Student: How does a small protein grip a surface where greasy aromatic rings sit among charged side chains and exposed backbone? That is the problem posed by this site on GH26238p2, from Spirurina.

Target: MSTKEVLVNGDKVMFHHEFSYGTSAVRGTKRLTSSTVAYWEIHVTNSYLFGTSIMFGVGNAHAQCSWTHRFDNMLGCDKNSYGLSYFGDIFHNGININFCEPFTTASVVALLFNGPDATLSYFVDGIPLGVAFSNIDLSTTLYPMISRAGEFCSMATDKVGHRRTCD

Starting minibinder: DRVIDEIREFLRNGGTEDLSEVEFRFTIPSSEAESFVRQVQRAVLDAERAGQKAGFNVAIRENEDGTADVHLVVQLFKRPPR

Folding the sequences together gives this model.
């Protein structure tokens, strides 16, 4: 069956089957500070939901969570977030570089945040990709984040941070 | 696939506006839906590796008769955002 679907904050986030414009992000409630070491997995159970932008990363409370029309890479568009797209590029402060090969068929993307070292590392389907970001700005608290083209579905999970009956 | 060819042509020859897009609505056998999405992903990735700024979103709705309705929009950004 389904593997652990703890994406962020212990809840499931489901991608919407219905079409929507724009790009959206979900921010979890787990606090990531200079003393935090955290590992979490995002399980992608329906590859039909991949747009050009599905991103995995971290951001502070000011990170943007919605763009109204464009399908584009949102995490890392400024200093408030850091993100890896499934095309293999990492983004921060509007700058991107290639980090790994595209993983458009992945089932599990995992992240390891090391607050004492100020690093963020990624795994795809159990394969370590290494340290993607170092010297992370920890002057503000960070939170796990996912973004994608379109909106996240609320019907199957009801909402981030709250587990409900849909399962 | 004819739709995939149209997408690649659009990405190659997109307009001069800051944002251009094309929209597709059609039905395919449900067994072909994942392969179709993979082909769109590949087309967009190829365009981005060629220096284009592109994006897409797709919605798939499975029908009881073994078909899937597809709604796809592909975008091309000709001018860099400010």
């Amino acid at each position: 069956m389904s593997t652990k679907e703890v994406l962020v904050n212990g809840d499931k986030v489901m991608f919407h089957h219905e079409f929507s414009y724009g790009t959206s992000a979900v921010r979890g409630t787990k606090r990531l500070t200079s003393s935090t070491v955290a590992y979490w997995e995002i399980h992608v159970t329906n590859s039909y939901l991949f747009g050009t932008s599905i991103m995995f990363g971290v951001g502070n409370a000011h990170a943007q969570c919605s763009w109204t029309h464009r399908f584009d890479n949102m995490l890392g568009c400024d200093k408030n977030s850091y993100g890896l797209s499934y095309f293999g590029d990492i983004f921060h402060n509007g700058i991107n570089i290639n980090f790994c090969e595209p993983f458009t068929t992945a089932s599990v993307v995992a992240l390891l945040f090391n607050g004492p070292d100020a690093t963020l590392s990624y795994f795809v389907d159990g394969i370590p990709l290494g340290v993607a970001f170092s010297n992370i700005d920890l002057s503000t608290t960070l939170y796990p984040m996912i973004s994608r083209a379109g909106e996240f579905c609320s019907m199957a999970t009801d909402k981030v941070g709250h587990r409900r009956t849909c399962d | 696939d004819r739709v995939i060819d149209e997408i690649r042509e659009f990405l190659r020859n997109g307009g001069t506006e800051d944002l251009s897009e094309v929209e597709f609505r059609f039905t395919i056998p449900s067994s072909e839906a994942e392969s179709f999405v993979r082909q769109v992903q590949r087309a967009v990735l190829d365009a981005e590796r060629a220096g284009q700024k592109a994006g897409f979103n797709v919605a798939i709705r499975e029908n009881e008769d073994g078909t899937a309705d597809v709604h796809l929009v592909v975008q091309l950004f000709k001018r860099p955002p400010r």

Tutor: It has to cover the rings while giving buried polar groups partners. Every structure and outcome here is computed, with no experiment behind it.

Student: What do the binder substitutions Glu48Tyr and Ala59Leu do?

Tutor: Together they are predicted to improve binding, and become the baseline. On the second helix, Glu48 has no steady contact, whereas tyrosine packs against the target's Phe87 and hydrogen-bonds to its Asp89, although binder Arg49 loses its salt bridge there. On the second strand, leucine keeps alanine's contact with target Phe19 and adds His17. Either could help by covering more surface.

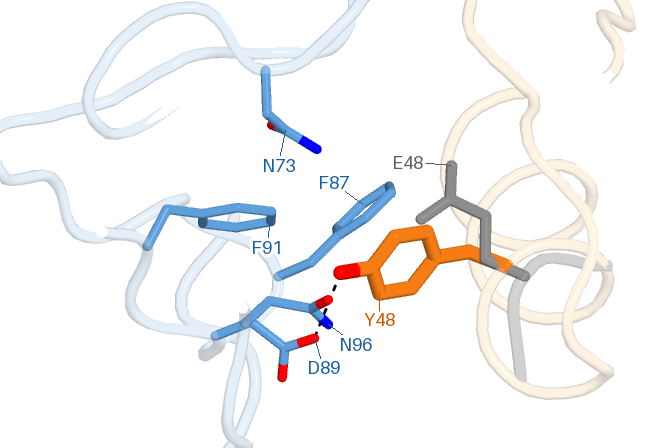
Glu48Tyr near target Phe87 and Asp89, with the old side chain gray, the new one orange and target residues blue. Throughout, dashed lines are the polar contacts of just the one model drawn; the text counts only contacts that most of the models share.

Student: And Glu23Tyr with Gln75His?

Tutor: That round scores far below the baseline, with no reliable pose. In the baseline, first-strand Glu23 hydrogen-bonds to target Tyr21, and third-strand Gln75 to the backbone of target Phe71. Rings may fit these spots poorly.

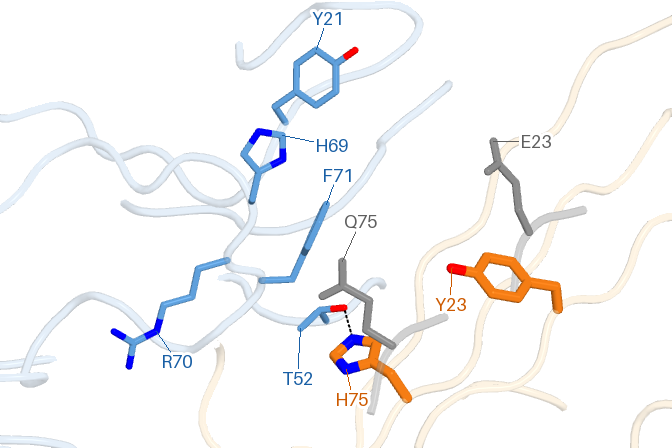
Gln75His and Glu23Tyr with target Tyr21, Arg70 and Phe71.

Student: What about Glu23Arg and Ala33Glu?

Tutor: They are predicted to impair binding severely, leaving the placement uncertain. Arginine cannot accept a hydrogen bond from target Tyr21 as glutamate can, though the new charge at helix position 33, where alanine grazes target Tyr48, could also matter.

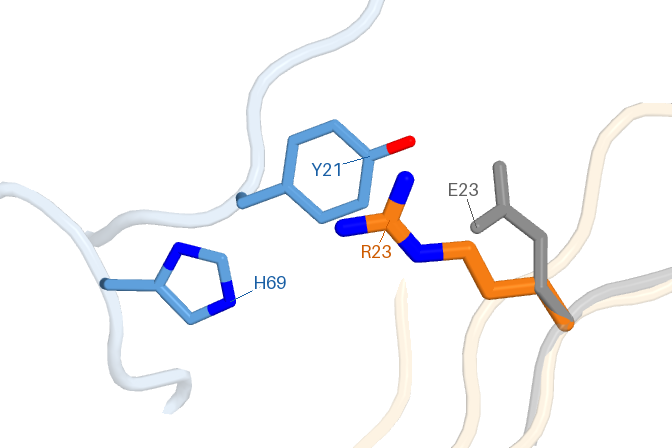
Glu23Arg, laid onto the baseline pose, near target Tyr21 and His69.

Student: How do Glu21Lys and Leu45Phe fare?

Tutor: Far below the baseline. On the first strand, lysine loses Glu21's hydrogen bond to target His69. On the helix, phenylalanine meets target Phe87 and Pro102 as leucine does, but neighboring binder Val44 loses Phe87. The missing hydrogen bond is a plausible cause.

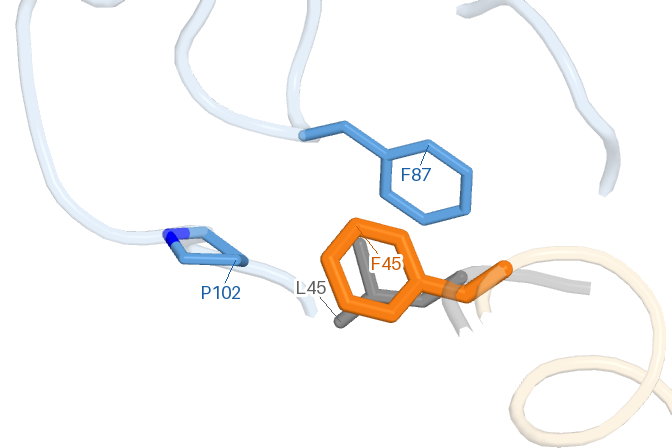
Leu45Phe beside target Phe87 and Pro102.

Student: Suppose we take Phe56Trp and Leu59Ala?

Tutor: The pair scores below the baseline. Second-strand tryptophan keeps phenylalanine's packing on target Gly51 and Thr52, and the backbone bonding to Thr52. Alanine still touches target Phe19 but gives up His17, so reduced coverage may contribute.

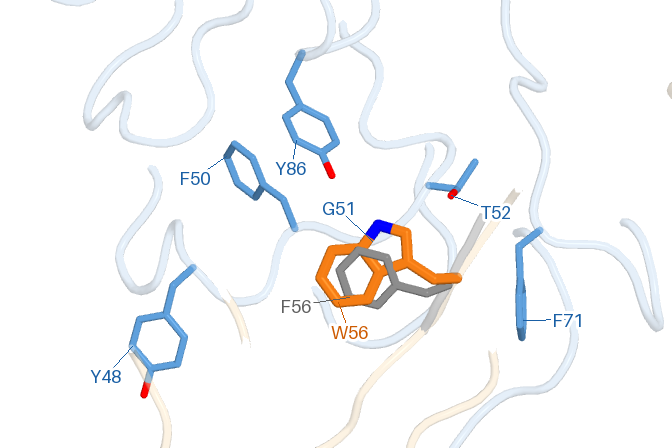
Phe56Trp with target Gly51 and Thr52.

Student: What happens with Leu45Tyr and Leu76Val?

Tutor: This design scores above the baseline and replaces it. Tyrosine covers target Phe87 and Pro102, as leucine does, while third-strand position 76 has no steady contact either way. Nearby, binder Tyr48 gains a hydrogen bond to target Asn96, and binder Arg49 regains its salt bridge with Asp89. The helix may sit better, but neither substitution can be credited alone.

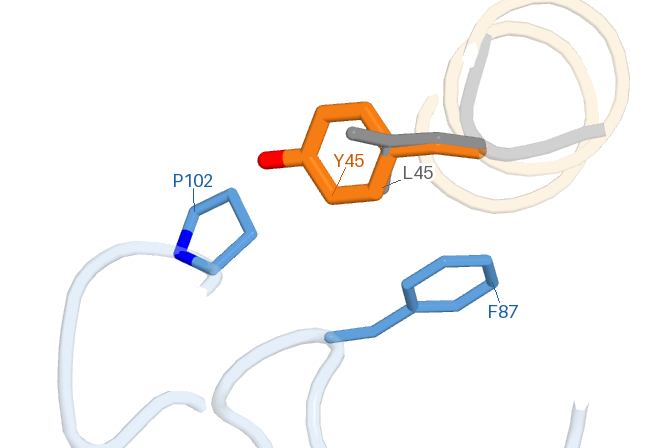
Leu45Tyr beside target Phe87 and Pro102.

Student: And Leu59Met with His71Ile?

Tutor: Predicted binding is greatly impaired. Both strand positions still touch target Phe19, but binder Glu23 loses its packing on Tyr21, Asn57 its packing on Ala149, and Arg38 its hydrogen bond to Ser47. Perhaps changing shape around Phe19 unsettles the wider interface.

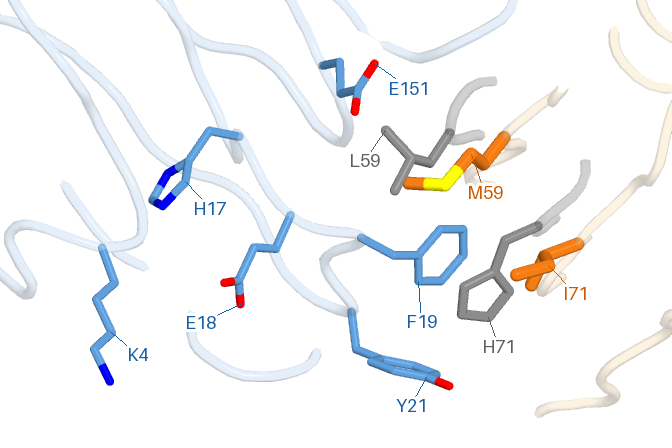
Leu59Met and His71Ile around target Phe19.

Student: What of Arg38Lys and Gln75Ser?

Tutor: They score far below the baseline, with no convincing complex. From the helix, Arg38 hydrogen-bonds to target Ser47 and the Thr104 backbone; lysine keeps the charge but lacks arginine's broad, branched tip. Serine may also be too short to reach the backbone of target Phe71.

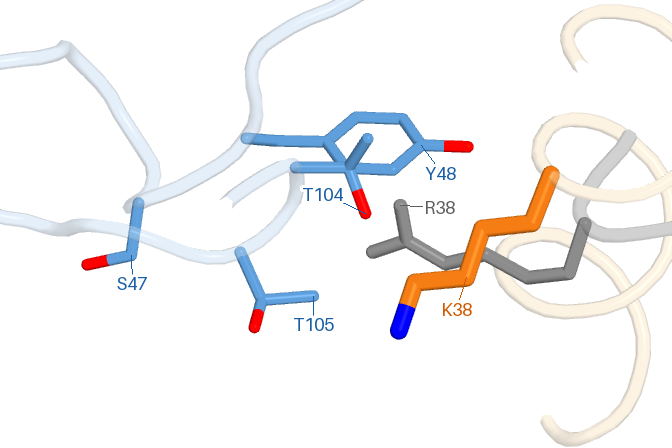
Arg38Lys among target Ser47, Tyr48, Thr104 and Thr105.

Student: How about Tyr48Met and Gln75Ile on the binder?

Tutor: A large predicted impairment, and no trustworthy pose. Both remove polar tips: the hydroxyl that bonds to target Asp89 and Asn96, and the amide at target Phe71. Greasy side chains probably cannot replace that chemistry.

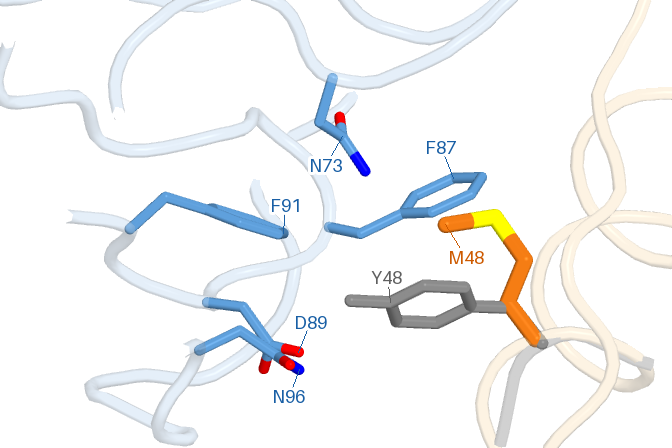
Tyr48Met, laid onto the baseline pose, near target Phe87, Asp89 and Asn96.

Student: What does Phe56Trp do alongside Glu34Lys?

Tutor: The combination is predicted to impair binding. Lysine loses Glu34's packing on target Tyr48, and Arg38, a helical turn away, loses its hydrogen bonds, possibly through charge repulsion. Tryptophan still covers target Gly51 and Thr52, but this time the backbone bonds disappear.

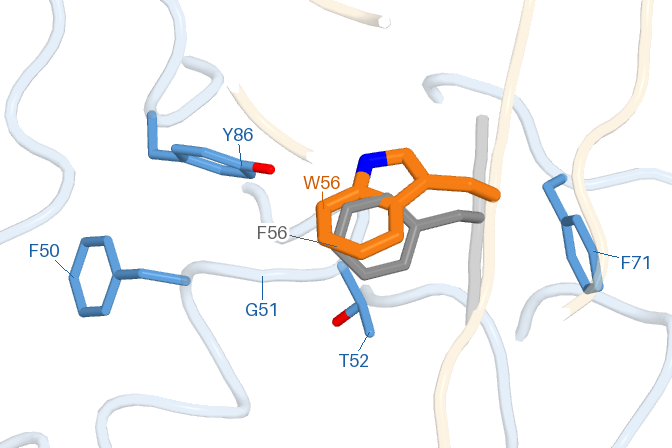
Phe56Trp near target Gly51, Thr52 and Phe71.

Student: And Val58Ile with Gln75Glu?

Tutor: They score below the baseline. Second-strand position 58 only brushes the target with either residue. Glutamate, shaped like glutamine, retains the contacts with target Arg70 and Phe71, yet binder Glu21 and Glu23 lose their hydrogen bonds. The local contacts do not explain this.

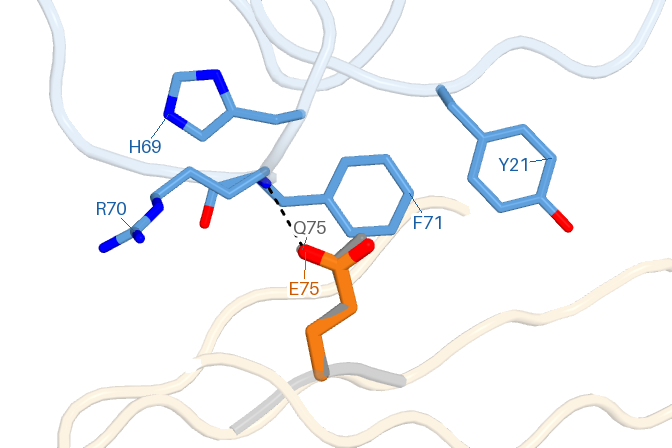
Gln75Glu with target Tyr21, His69, Arg70 and Phe71.

Student: Where do Glu23Ile and Phe56Gln land?

Tutor: Far below the baseline, without a dependable pose. Isoleucine cannot hydrogen-bond to target Tyr21, and glutamine removes the ring lying over target Gly51 and Thr52. Either loss might be enough.

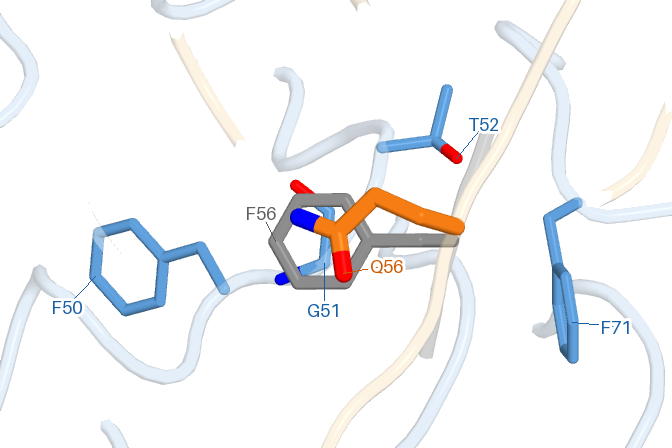
Phe56Gln near target Gly51 and Thr52.

Student: What follows from Glu34Leu and Arg49Thr?

Tutor: Binding is predicted to be sharply impaired. Leucine only skims target Tyr48, and binder Val37 and Arg38 lose that ring too. Threonine, short and neutral, gives up the salt bridge with target Asp89. The helix seems loosened at both ends.

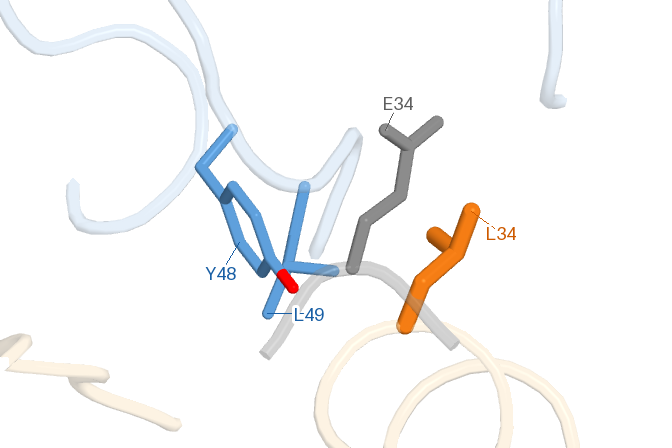
Glu34Leu near target Tyr48 and Leu49.

Student: And Leu59Lys with Leu72Val?

Tutor: These score far below the baseline. Lysine keeps touching target Phe19 and adds a salt bridge to Glu151, while third-strand position 72 remains without steady contact. However, binder Glu23 loses Tyr21, and Glu21 switches to it from His69. The new salt bridge apparently cannot compensate.

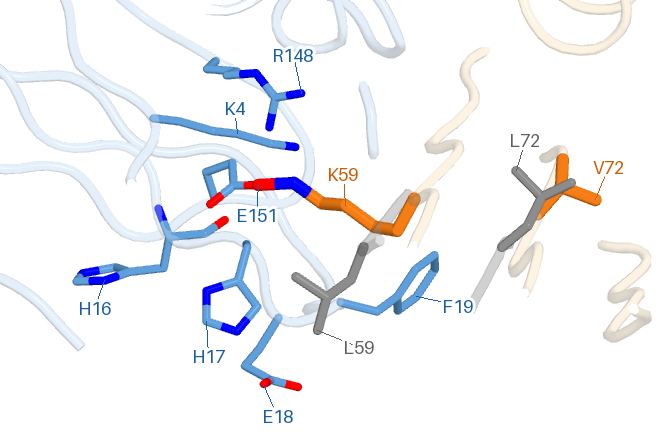
Leu59Lys and Leu72Val with target Phe19 and Glu151.

Student: What about Glu23Lys and Arg61Phe?

Tutor: They are predicted to impair binding heavily, and the pose becomes uncertain. Lysine reverses the charge facing target Tyr21, and phenylalanine cannot supply second-strand Arg61's hydrogen bond to the target's His17 backbone. Either could be responsible.

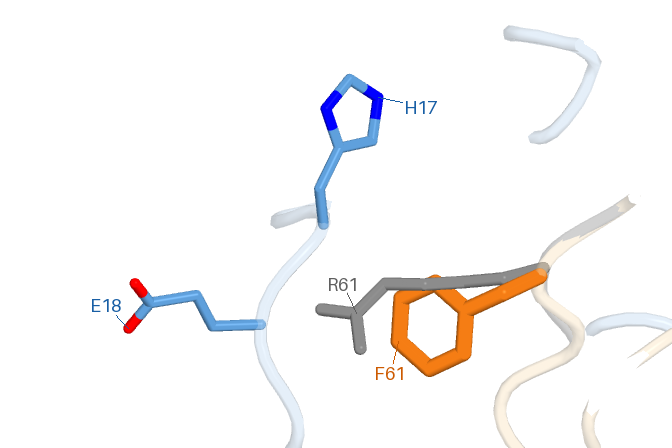
Arg61Phe, laid onto the baseline pose, near target His17 and Glu18.

Student: How do Asn57Asp and His71Arg compare?

Tutor: They score far below the baseline. Second-strand Asn57 packs against target Phe19, Phe71 and Ala149, and hydrogen-bonds to Arg148 and the Ser20 backbone; aspartate keeps only Phe71. Arginine still touches Phe19. Burying a charge among these rings is probably costly.

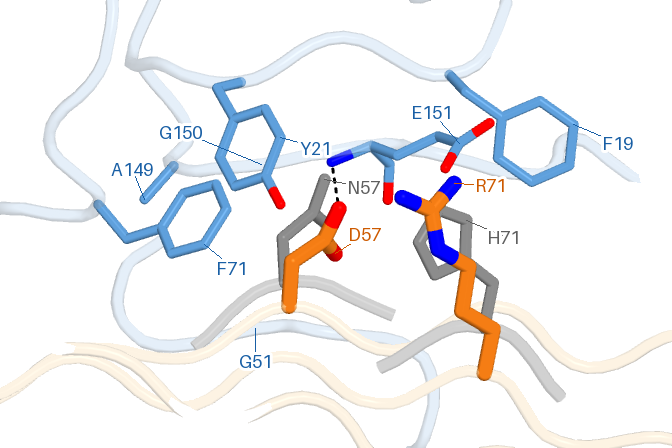
Asn57Asp and His71Arg with target Phe19, Phe71 and Ala149.

Student: Which design is best overall?

Tutor: The one carrying Leu45Tyr, Glu48Tyr, Ala59Leu and Leu76Val. It scores far above the start, with a confidently predicted interface.

Final sequence: DRVIDEIREFLRNGGTEDLSEVEFRFTIPSSEAESFVRQVQRAVYDAYRAGQKAGFNVLIRENEDGTADVHLVVQVFKRPPR

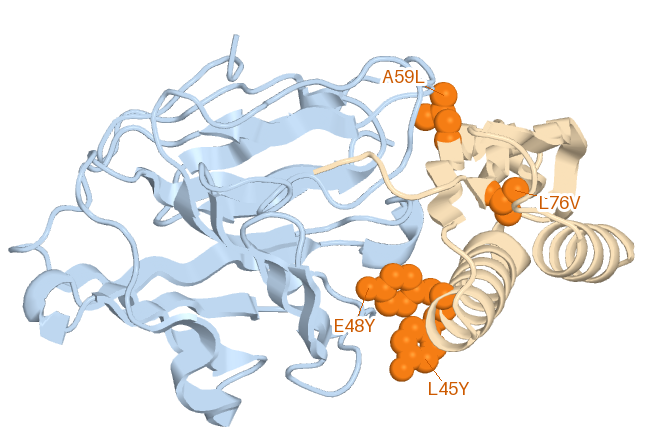
The final complex, with the target pale blue, the binder pale orange and side chains that differ from the start as orange spheres.

Student: So what does this target want from a binder?

Tutor: On the binder's helix, the predictions favor tyrosines at 45 and 48 covering target Phe87, the latter also bonding to Asp89 and Asn96. They favor Arg49 facing Asp89, Arg38 reaching Ser47 and Thor104's backbone, and Glu34 against the target's Tyr48.

On the binder's sheet, they favor Phe56 over target Gly51 and Thr52, neutral Asn57 among the rings, and Leu59 and His71 against Phe19. Around these, Glu21, Glu23, Arg61 and Gln75 supply hydrogen bonds to target His69, Tyr21 and the backbones of His17 and Phe71, respectively.

They disfavor reversing those glutamates' charges, swapping polar tips for greasy ones, and adding charge beside target Phe19. Every replacement of binder Glu23 comes with an uncertain pose. Since substitutions always come in pairs, each single-position preference remains an inference.